Side-chain swaps in a minibinder designed against a DUF6036 domain-containing protein

The target was a DUF6036 domain-containing protein from Pseudomonadota, or possibly one domain of it: MNLNALFALLDEARRLSGHLDFVVIGSLSILGLAEHFNVPAGMTLSNDLDCYTRDDPRRIFDVLAALGENSAYHQKSGYYLDGVRPGLASLPSGWEQRLIKVERSGLRAWFLDPNDAALSKYARGERRDQRWIRAGIEAGVVSLAMVKSRFGSTNFLDDDERDQARQRVDADQAWIDGATGSSQEPESS

The starting design was a helical minibinder of 64 residues: MREKLKLFFKLMQLAEDIIESEDNDEELAEEIFDAAFGLFPRQDAGKFYIAFNTGKYQEELDKQ

This is the structural model for those sequences.
């Protein structure tokens, strides 16, 4: 999905809900960068838009019959809206202040910062999440240093989710170190 | 502009050094990353951040 398709879908959601502001999470949150940066195509392969209405999040569920999976819109366009409840994603403190705004014709999409989105994906830990994160690291839009700096404030579901997310961050650090031939000389005095 | 961009890259490197240190003060590193991003409008900070992460920060300095 590209920004044009995303805004076409959100425009329908605006028309049906009367809301002008939408928070975009999940893999398509990376489209917040697409006006100014070449986003890897592998990061935007999703046909489902994970979002909610910013001012009253539950209003996103009011439009799913028209715009959701298996709707007429989905059958016609190939894209669909997947309404999400805010607070279910594991996100670091400050994520709301880091939202990336893209505005078209008075309609505003608010996208997760890529490093905040990466933390929620480390918490879920699916193979497609790993691929998305590694594509983001290779493109320079995700930084493990920045992810690690936000790890302690992330609202993981429980200690098991936190421990698994930590293991996945460590695995990606090892992958980076092996790919770059990282040389860390302890030369300080 | 060039001096402010040098400061951006120095802050990015400082925060990375903190994360890689044994003490690993995550909150301080986060504050420093946020301060670096505050030096520029979001679009410009994003460009310089990507240049830092891909090792292309000298090319950006030379453009200033």
């Amino acid at each position: 999905m590209n920004l044009n398709a995303l805004f076409a879908l959100l425009d329908e959601a605006r028309r049906l809900s009367g809301h002008l502001d939408f928070v975009v999470i999940g893999s398509l949150s990376i489209l917040g960068l697409a006006e100014h940066f070449n986003v890897p195509a592998g990061m935007t392969l999703s046909n489902d838009l994970d979002c909610y209405t910013r001012d009253d999040p539950r209003r996103i569920f009011d439009v799913l019959a028209a715009l959701g999976e298996n709707s007429a819109y989905h059958q016609k366009s190939g894209y669909y809206l997947d309404g999400v409840r805010p607070g279910l994603a594991s996100l670091p403190s400050g994520w709301e202040q880091r939202l990336i705004k893209v505005e078209r014709s008075g309609l505003r999409a608010w996208f997760l910062d890529p490093n905040d989105a990466a933390l929620s994906k480390y918490a879920r830990g699916e193979r497609r999440d790993q691929r998305w994160i590694r594509a983001g690291i290779e493109a320079g839009v995700v930084s493990l240093a920045m992810v690690k700096s936000r790890f302690g404030s992330t609202n993981f579901l429980d200690d098991d989710e936190r421990d698994q997310a930590r293991q996945r961050v460590d695995a990606d650090q090892a992958w980076i170190d092996g790919a770059t031939g990282s040389s860390q000389e302890p030369e300080s005095s | 502009m060039r001096e402010k961009l040098k400061l951006f890259f120095k802050l990015m490197q400082l925060a990375e050094d903190i994360i890689e240190s044994e003490d690993n003060d995550e909150e301080l590193a986060e504050e420093i990353f946020d301060a670096a991003f505050g030096l520029f409008p979001r679009q410009d900070a994003g460009k310089f951040y990507i240049a830092f992460n891909t090792g292309k920060y000298q090319e950006e300095l030379d453009k200033q």

The site centred on a helical stretch of the target that presented Ala145, Met146, Lys148 and Ser149 to the binder's first and second helices, with the target's Arg98 and Arg166 offering positive charge. The binder's third helix lay against the target's Ile100 and the loops bearing His36, Phe37, Asp113, Gly140, Val141 and Ser143. All structures and effects on binding described here were computed, and none was measured. Each design was made from the best one so far, the incumbent, and compared with it.

(1) The first swap, p.Tyr57Phe, removed a hydroxyl from the binder's fourth helix, where Tyr57 had no lasting contact with the target. The design ranked far lower, and the starting sequence remained the incumbent. No binding mode could be assigned with confidence. Interface contacts did not explain this, although the hydroxyl may have supported the binder's own fold.

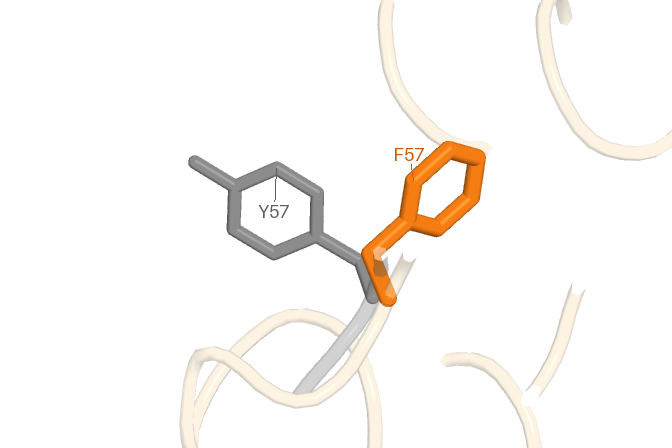
The p.Tyr57Phe variant laid onto the earlier pose, with the old side chain in gray and the new in orange; target residues, blue in these close-ups, are too distant to appear here. In every panel, a dashed line is a polar contact in that particular model; the text follows the consensus of the predictions, so the two can differ.

(2) In the second helix, p.Phe37Trp enlarged a binder ring that rested on the target's Met146. The modelled interaction became much weaker, and the swap was set aside. The complex had no reliable arrangement. Aromatic rings generally pair well with methionine, so the difficulty may have been fitting an indole among this design's other side chains.

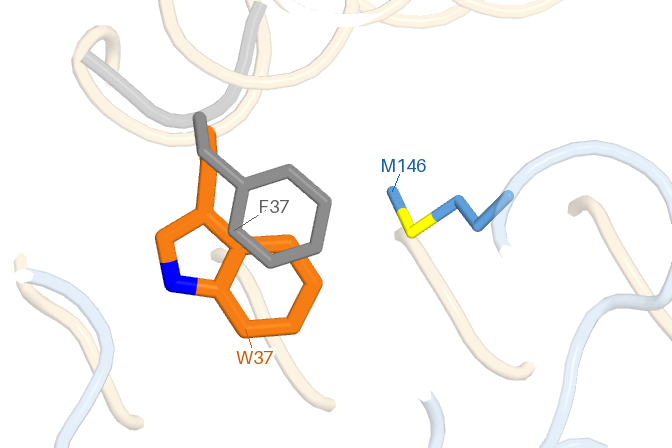
Close-up of p.Phe37Trp with the target's Met146.

(3) One turn earlier, p.Phe33Leu replaced the ring covering the target's Ala145, Met146 and Ser149. This was expected to reduce affinity greatly, and Phe33 was retained. The binder's placement became uncertain. Leucine is hydrophobic too, but its smaller, branched side chain probably could not cover the target helix as a flat ring did.

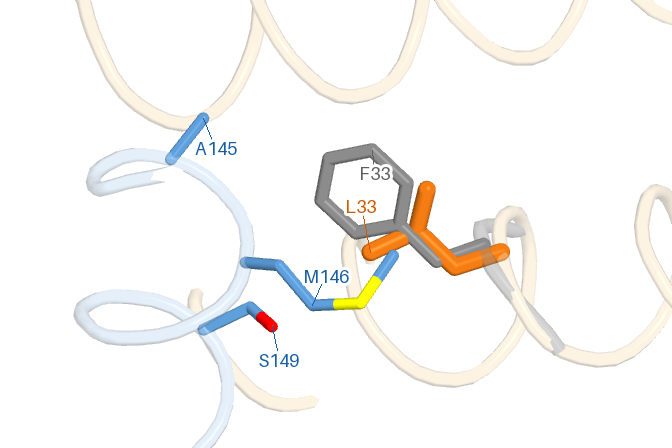
The p.Phe33Leu variant laid onto the earlier pose, beside the target's Ala145, Met146 and Ser149.

(4) The swap p.Glu30Tyr altered a second-helix residue that formed a salt bridge with the target's Arg98 and lay against Ser149. The design fell far below the incumbent and was discarded. It yielded no trustworthy pose, plausibly because a bulky neutral ring could not replace a carboxylate reaching towards arginine.

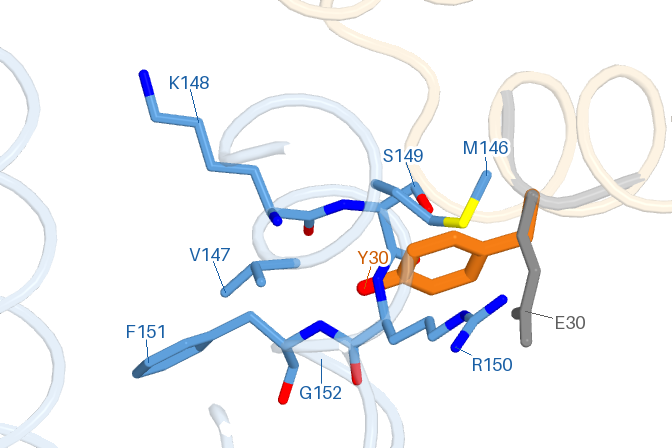
The p.Glu30Tyr variant laid onto the earlier pose, with target residues Met146 to Gly152.

(5) In the first helix, p.Glu20Leu put a hydrophobic side chain where glutamate had made no persistent target contact. It ranked lower and was not kept. The docking geometry was left unresolved, so contacts offered no explanation. Leucine may have been a poor match for the polar target residues nearby, Lys148 and Gln173.

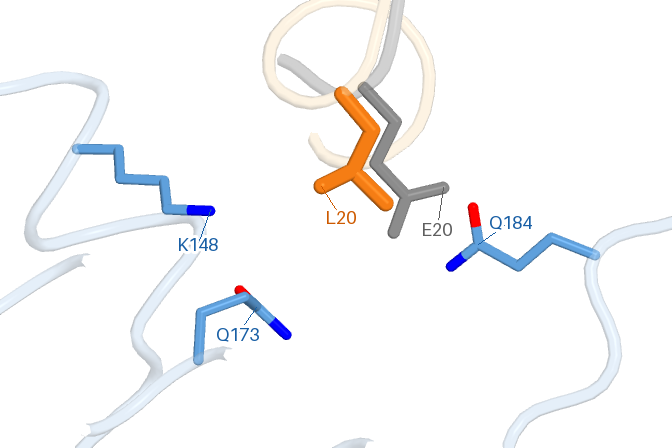
The p.Glu20Leu variant laid onto the earlier pose, with the target's Lys148, Gln173 and Gln184.

(6) In the third helix, p.Tyr49His changed a well-connected residue. Tyr49 hydrogen-bonded to the target's Asn115 and the backbone of Val141 and Ser143, and pressed against Val141, Ser143 and Met146. The modelled interaction weakened sharply, leaving the incumbent in place. No convincing complex emerged. Histidine perhaps still demanded room beside the loop while being unable to reproduce the fit of tyrosine.

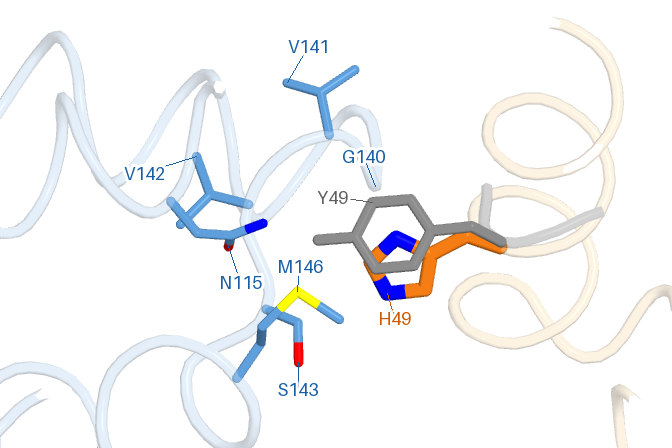
The p.Tyr49His variant laid onto the earlier pose, with the target's Asn115, Gly140 to Ser143, and Met146.

(7) The paired swaps p.Glu16Lys/p.Glu20Tyr lay on the first helix, where Glu16 touched the target's Ala145 and Glu20 had no regular partner. Together they were expected to enhance affinity, and this design became the incumbent. Lys16 preserved the contact with Ala145, while Tyr20 lay against the target's Gln173 and hydrogen-bonded to it. A long ring with a polar tip plausibly suited that glutamine, but the gain could not be assigned to either swap alone.

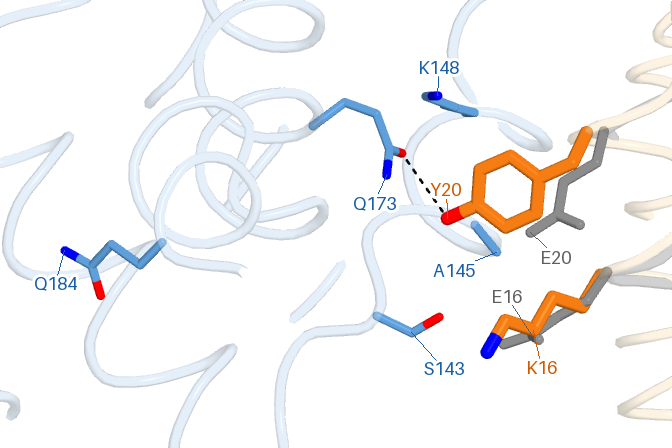
Close-up of p.Glu16Lys/p.Glu20Tyr with the target's Ser143, Ala145, Lys148, Gln173 and Gln184.

(8) Both swaps in p.Ile19Leu/p.Glu30Asp were conservative. Ile19, in the first helix, sat against the target's Ala145, Lys148 and Ser149; Glu30 paired with Arg98 and touched Ser149 and Arg150. The design ranked lower, and neither swap was carried forward. Leu19 kept the same partners, whereas Asp30 retained only Ser149. Elsewhere, Tyr20 gained contact with the target's Lys148, Lys16 left Ala145, and Lys47 left the target's Phe37. Aspartate was probably too short for the salt bridge, though a cost from leucine could not be excluded.

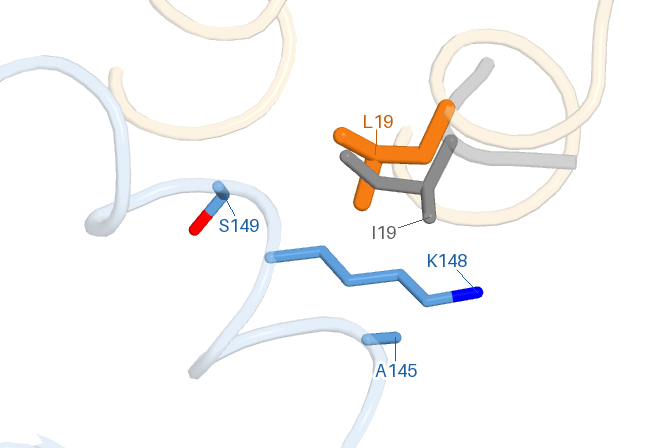
Close-up of p.Ile19Leu with the target's Ala145, Lys148 and Ser149.

(9) The swap p.Arg42Thr shortened a third-helix residue that lay on the target's Ile100 and formed a salt bridge with Asp113. A large loss of affinity was predicted, so Arg42 stayed. The variant could not be positioned reliably. Threonine lacked both the charge and the reach that had presumably secured this part of the helix.

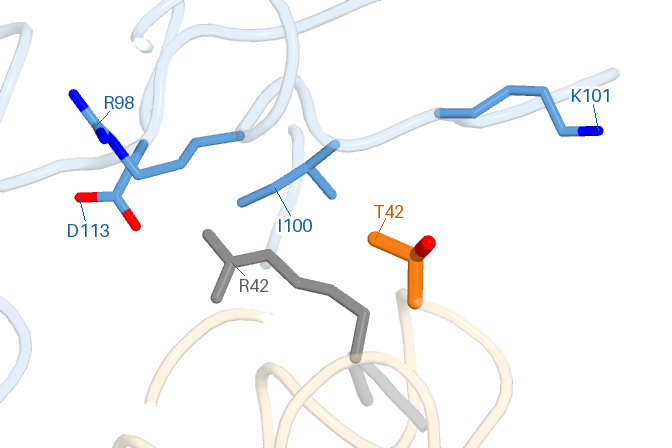
Close-up of p.Arg42Thr with the target's Arg98, Ile100, Lys101 and Asp113.

(10) With p.Tyr49Lys, a flexible cation replaced the ring that engaged the target's Asn115, Val141, Ser143 and Met146. The design ranked far lower and was dropped. Its binding mode was again uncertain. A long, charged side chain may have been hard to accommodate against this uncharged patch.

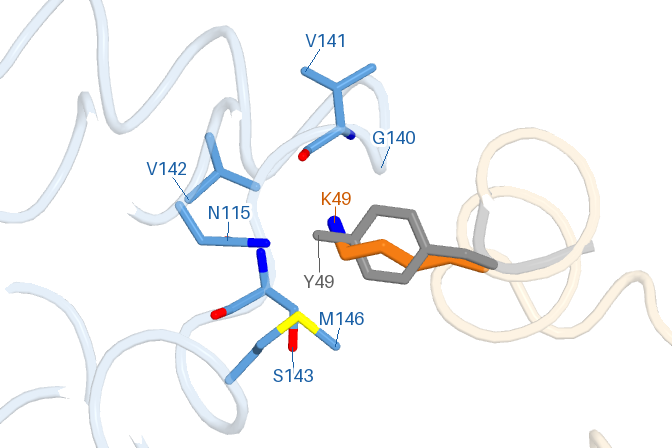
The p.Tyr49Lys variant laid onto the earlier pose, with the target's Asn115, Gly140 to Ser143, and Met146.

(11) At the same position, p.Tyr49Ser exchanged the ring, with its packing and its hydrogen bonds to the target's Asn115, Val141 and Ser143, for a small hydroxyl side chain. The modelled interaction grew stronger, making this the new incumbent. Ser49 only grazed the target's Gly140 and Met146, but the binder's Asp34 gained a salt bridge to the target's Arg98. Tyrosine's many contacts had therefore been dispensable. Serine may have been small enough to let the binder settle more favourably, as histidine and lysine could not.

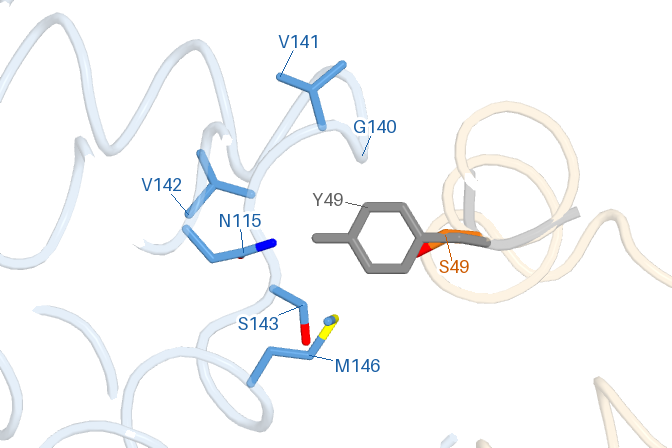
Close-up of p.Tyr49Ser with the target's Asn115, Gly140 to Ser143, and Met146.

(12) The next design carried p.Tyr20Phe/p.Glu26Asn. Tyr20 hydrogen-bonded to and rested on the target's Gln173. Glu26, in the second helix, formed a salt bridge with Arg166, hydrogen-bonded to the Gly152 backbone and touched Lys148 and Ser149. The pair was expected to reduce affinity substantially and was rejected. Phe20 still lay on Gln173 without the hydrogen bond, and Asn26 kept only Ser149, although Arg42 gained contact with the target's Arg98. The lost polar interactions were the likely cause, but each swap's share was unknown.

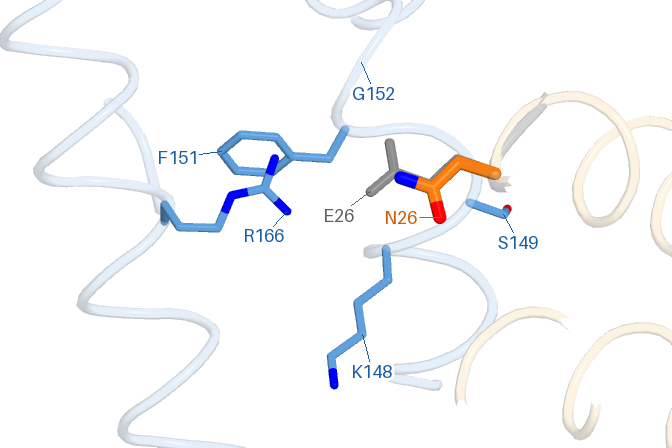
Close-up of p.Glu26Asn with the target's Lys148, Ser149, Phe151, Gly152 and Arg166.

(13) The swap p.Phe37Trp recurred, now in a binder carrying Lys16, Tyr20 and Ser49, whose Phe37 still rested on the target's Met146. The design ranked higher and took over as incumbent. Trp37 maintained the Met146 contact. Arg42 moved from the target's Ile100 to Arg98, lying against it and hydrogen-bonding to its backbone, while the target's His36 gained packing from Lys47 and lost it from Gln43. The contrast with design 2 showed that the swap depended on its background. Removing Tyr49, which had also contacted Met146, may have made room for the indole, although the first-helix swaps also distinguished the two designs.

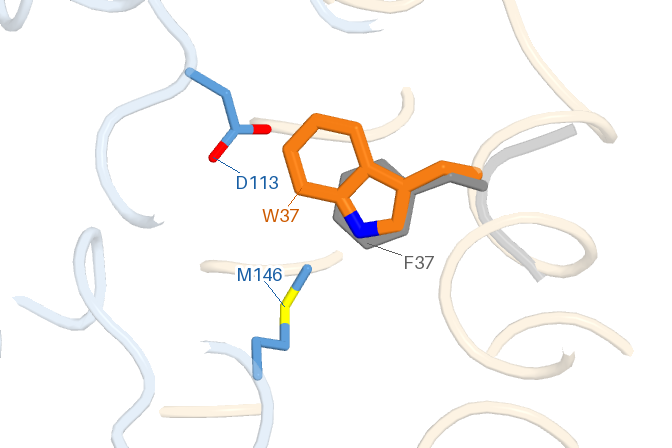
Close-up of p.Phe37Trp with the target's Asp113 and Met146.

(14) In the third helix, p.Gln43Glu converted an amide to a carboxylate of similar shape. Gln43 hydrogen-bonded to the target's His36 and the backbone of Lys101. The modelled interaction was far weaker, and glutamine was kept. Glu43 touched His36 but made neither hydrogen bond, and Ile50 lost contact with the target's Gly140. The site probably required a hydrogen-bond donor, which a carboxylate lacks; the target's nearby Glu35 may also have disfavoured the charge.

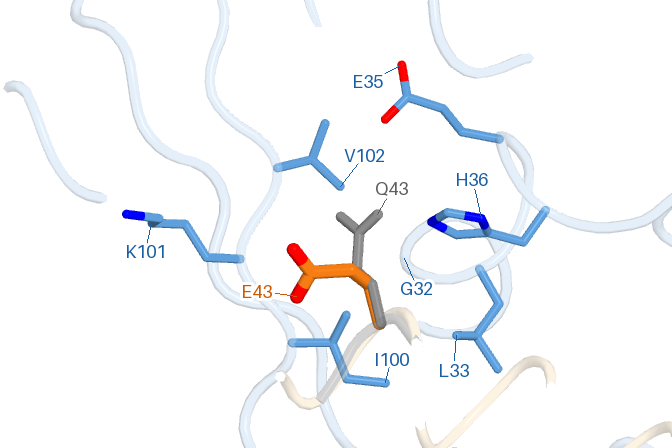
Close-up of p.Gln43Glu with the target's Gly32, Leu33, Glu35, His36 and Ile100 to Val102.

(15) The swaps p.Ala29Gln/p.Ser49Asn enlarged two small residues. Ala29, in the second helix, brushed the target's Ser149, while Ser49 lightly touched Gly140 and Met146. The design ranked far below the incumbent, which stood. No dependable pose was found. Either amide could have crowded a close approach to the target, and their effects could not be separated.

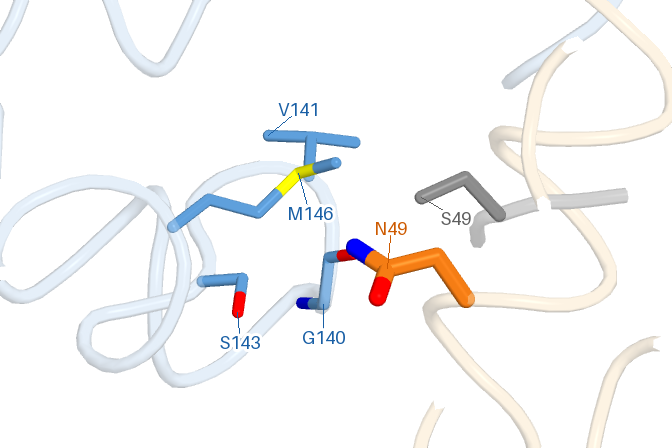
Close-up of p.Ser49Asn with the target's Gly140, Val141, Ser143 and Met146.

(16) On the third helix, p.Gly46Asp/p.Asn53Gln altered a glycine that just reached the target's Leu33 and an asparagine that lay on Gly140 and hydrogen-bonded to its backbone. Affinity was expected to fall, and the pair was not adopted. Asp46 met the target's Leu33 and Phe37, while Gln53 touched Gly140 and Ser143 and moved its hydrogen bond to Ser143. Arg42, Gln43 and Lys47 regained their earlier packing on the target's Ile100, His36 and Phe37, respectively. However, Lys47 left His36, and Arg98 lost both the Asp34 salt bridge and packing from Arg42. A charge against hydrophobic residues, or the longer amide, may have shifted the binder unfavourably.

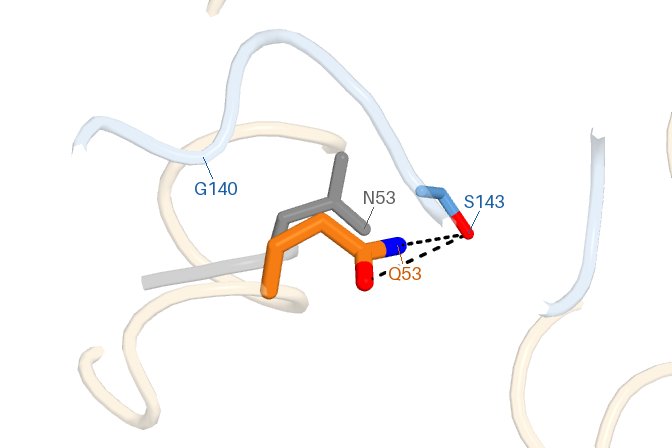
Close-up of p.Asn53Gln with the target's Gly140 and Ser143.

(17) The swaps p.Phe33Gln/p.Ile50Thr made two hydrophobic positions polar. Phe33 covered the target's Ala145, Met146 and Ser149, and Ile50, in the third helix, nestled against the target's Phe37, Gly140 and Val141. The modelled interaction weakened greatly, and the incumbent was unchanged. The binder had no well-defined placement. Loss of nonpolar packing was the likely reason, consistent with design 3, though neither swap was isolated.

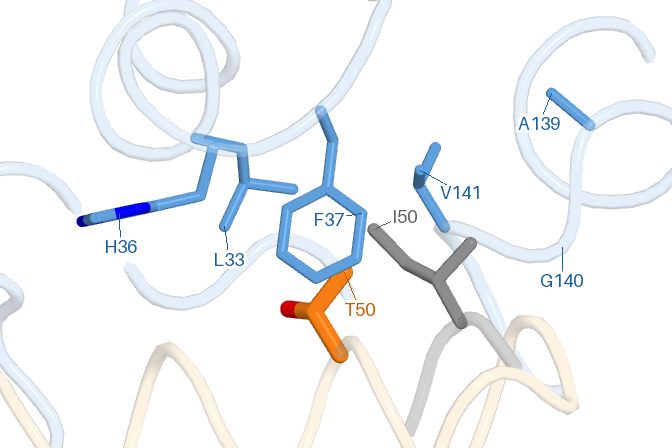
Close-up of p.Ile50Thr with the target's Leu33, His36, Phe37 and Ala139 to Val141.

The best design overall was design 13, carrying p.Glu16Lys/p.Glu20Tyr/p.Phe37Trp/p.Tyr49Ser. It ranked far higher than the starting design, and its interface was predicted with confidence.

Its sequence was: MREKLKLFFKLMQLAKDIIYSEDNDEELAEEIFDAAWGLFPRQDAGKFSIAFNTGKYQEELDKQ

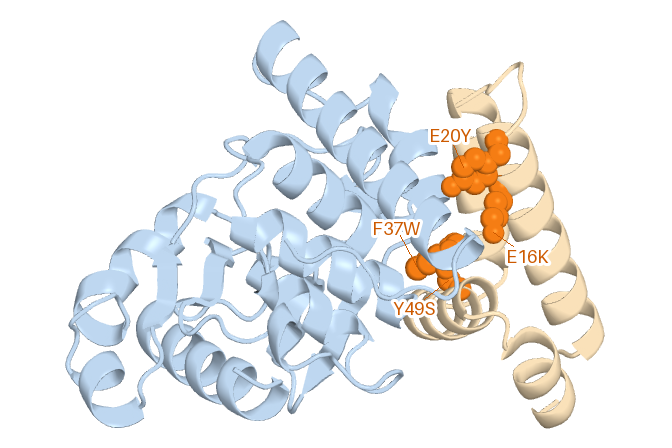
The final complex, with the target in pale blue, the binder in pale orange and the side chains that differ from the start as orange spheres.

The predictions favoured a hydrophobic centre on the target's Ala145–Ser149 stretch, formed by the binder's Ile19, Phe33 and an aromatic residue at position 37, with Ile50 against the target's Phe37 and Val141. Tryptophan was preferred at position 37 only in the background with Lys16, Tyr20 and Ser49. Around this centre, they favoured polar side chains of suitable reach: Glu26 for the target's Arg166, Glu30 and Asp34 for Arg98, Arg42 for Asp113, Gln43 for His36 and the Lys101 backbone, Asn53 for the Gly140 backbone, and Tyr20 for Gln173. Position 49 did best with serine and poorly with histidine or lysine. The predictions argued against shortening or neutralising the salt-bridging residues, replacing the Phe33 ring, making position 43 acidic, or removing the Tyr57 hydroxyl. On the less certain evidence of paired swaps, they also favoured keeping positions 29 and 46 small.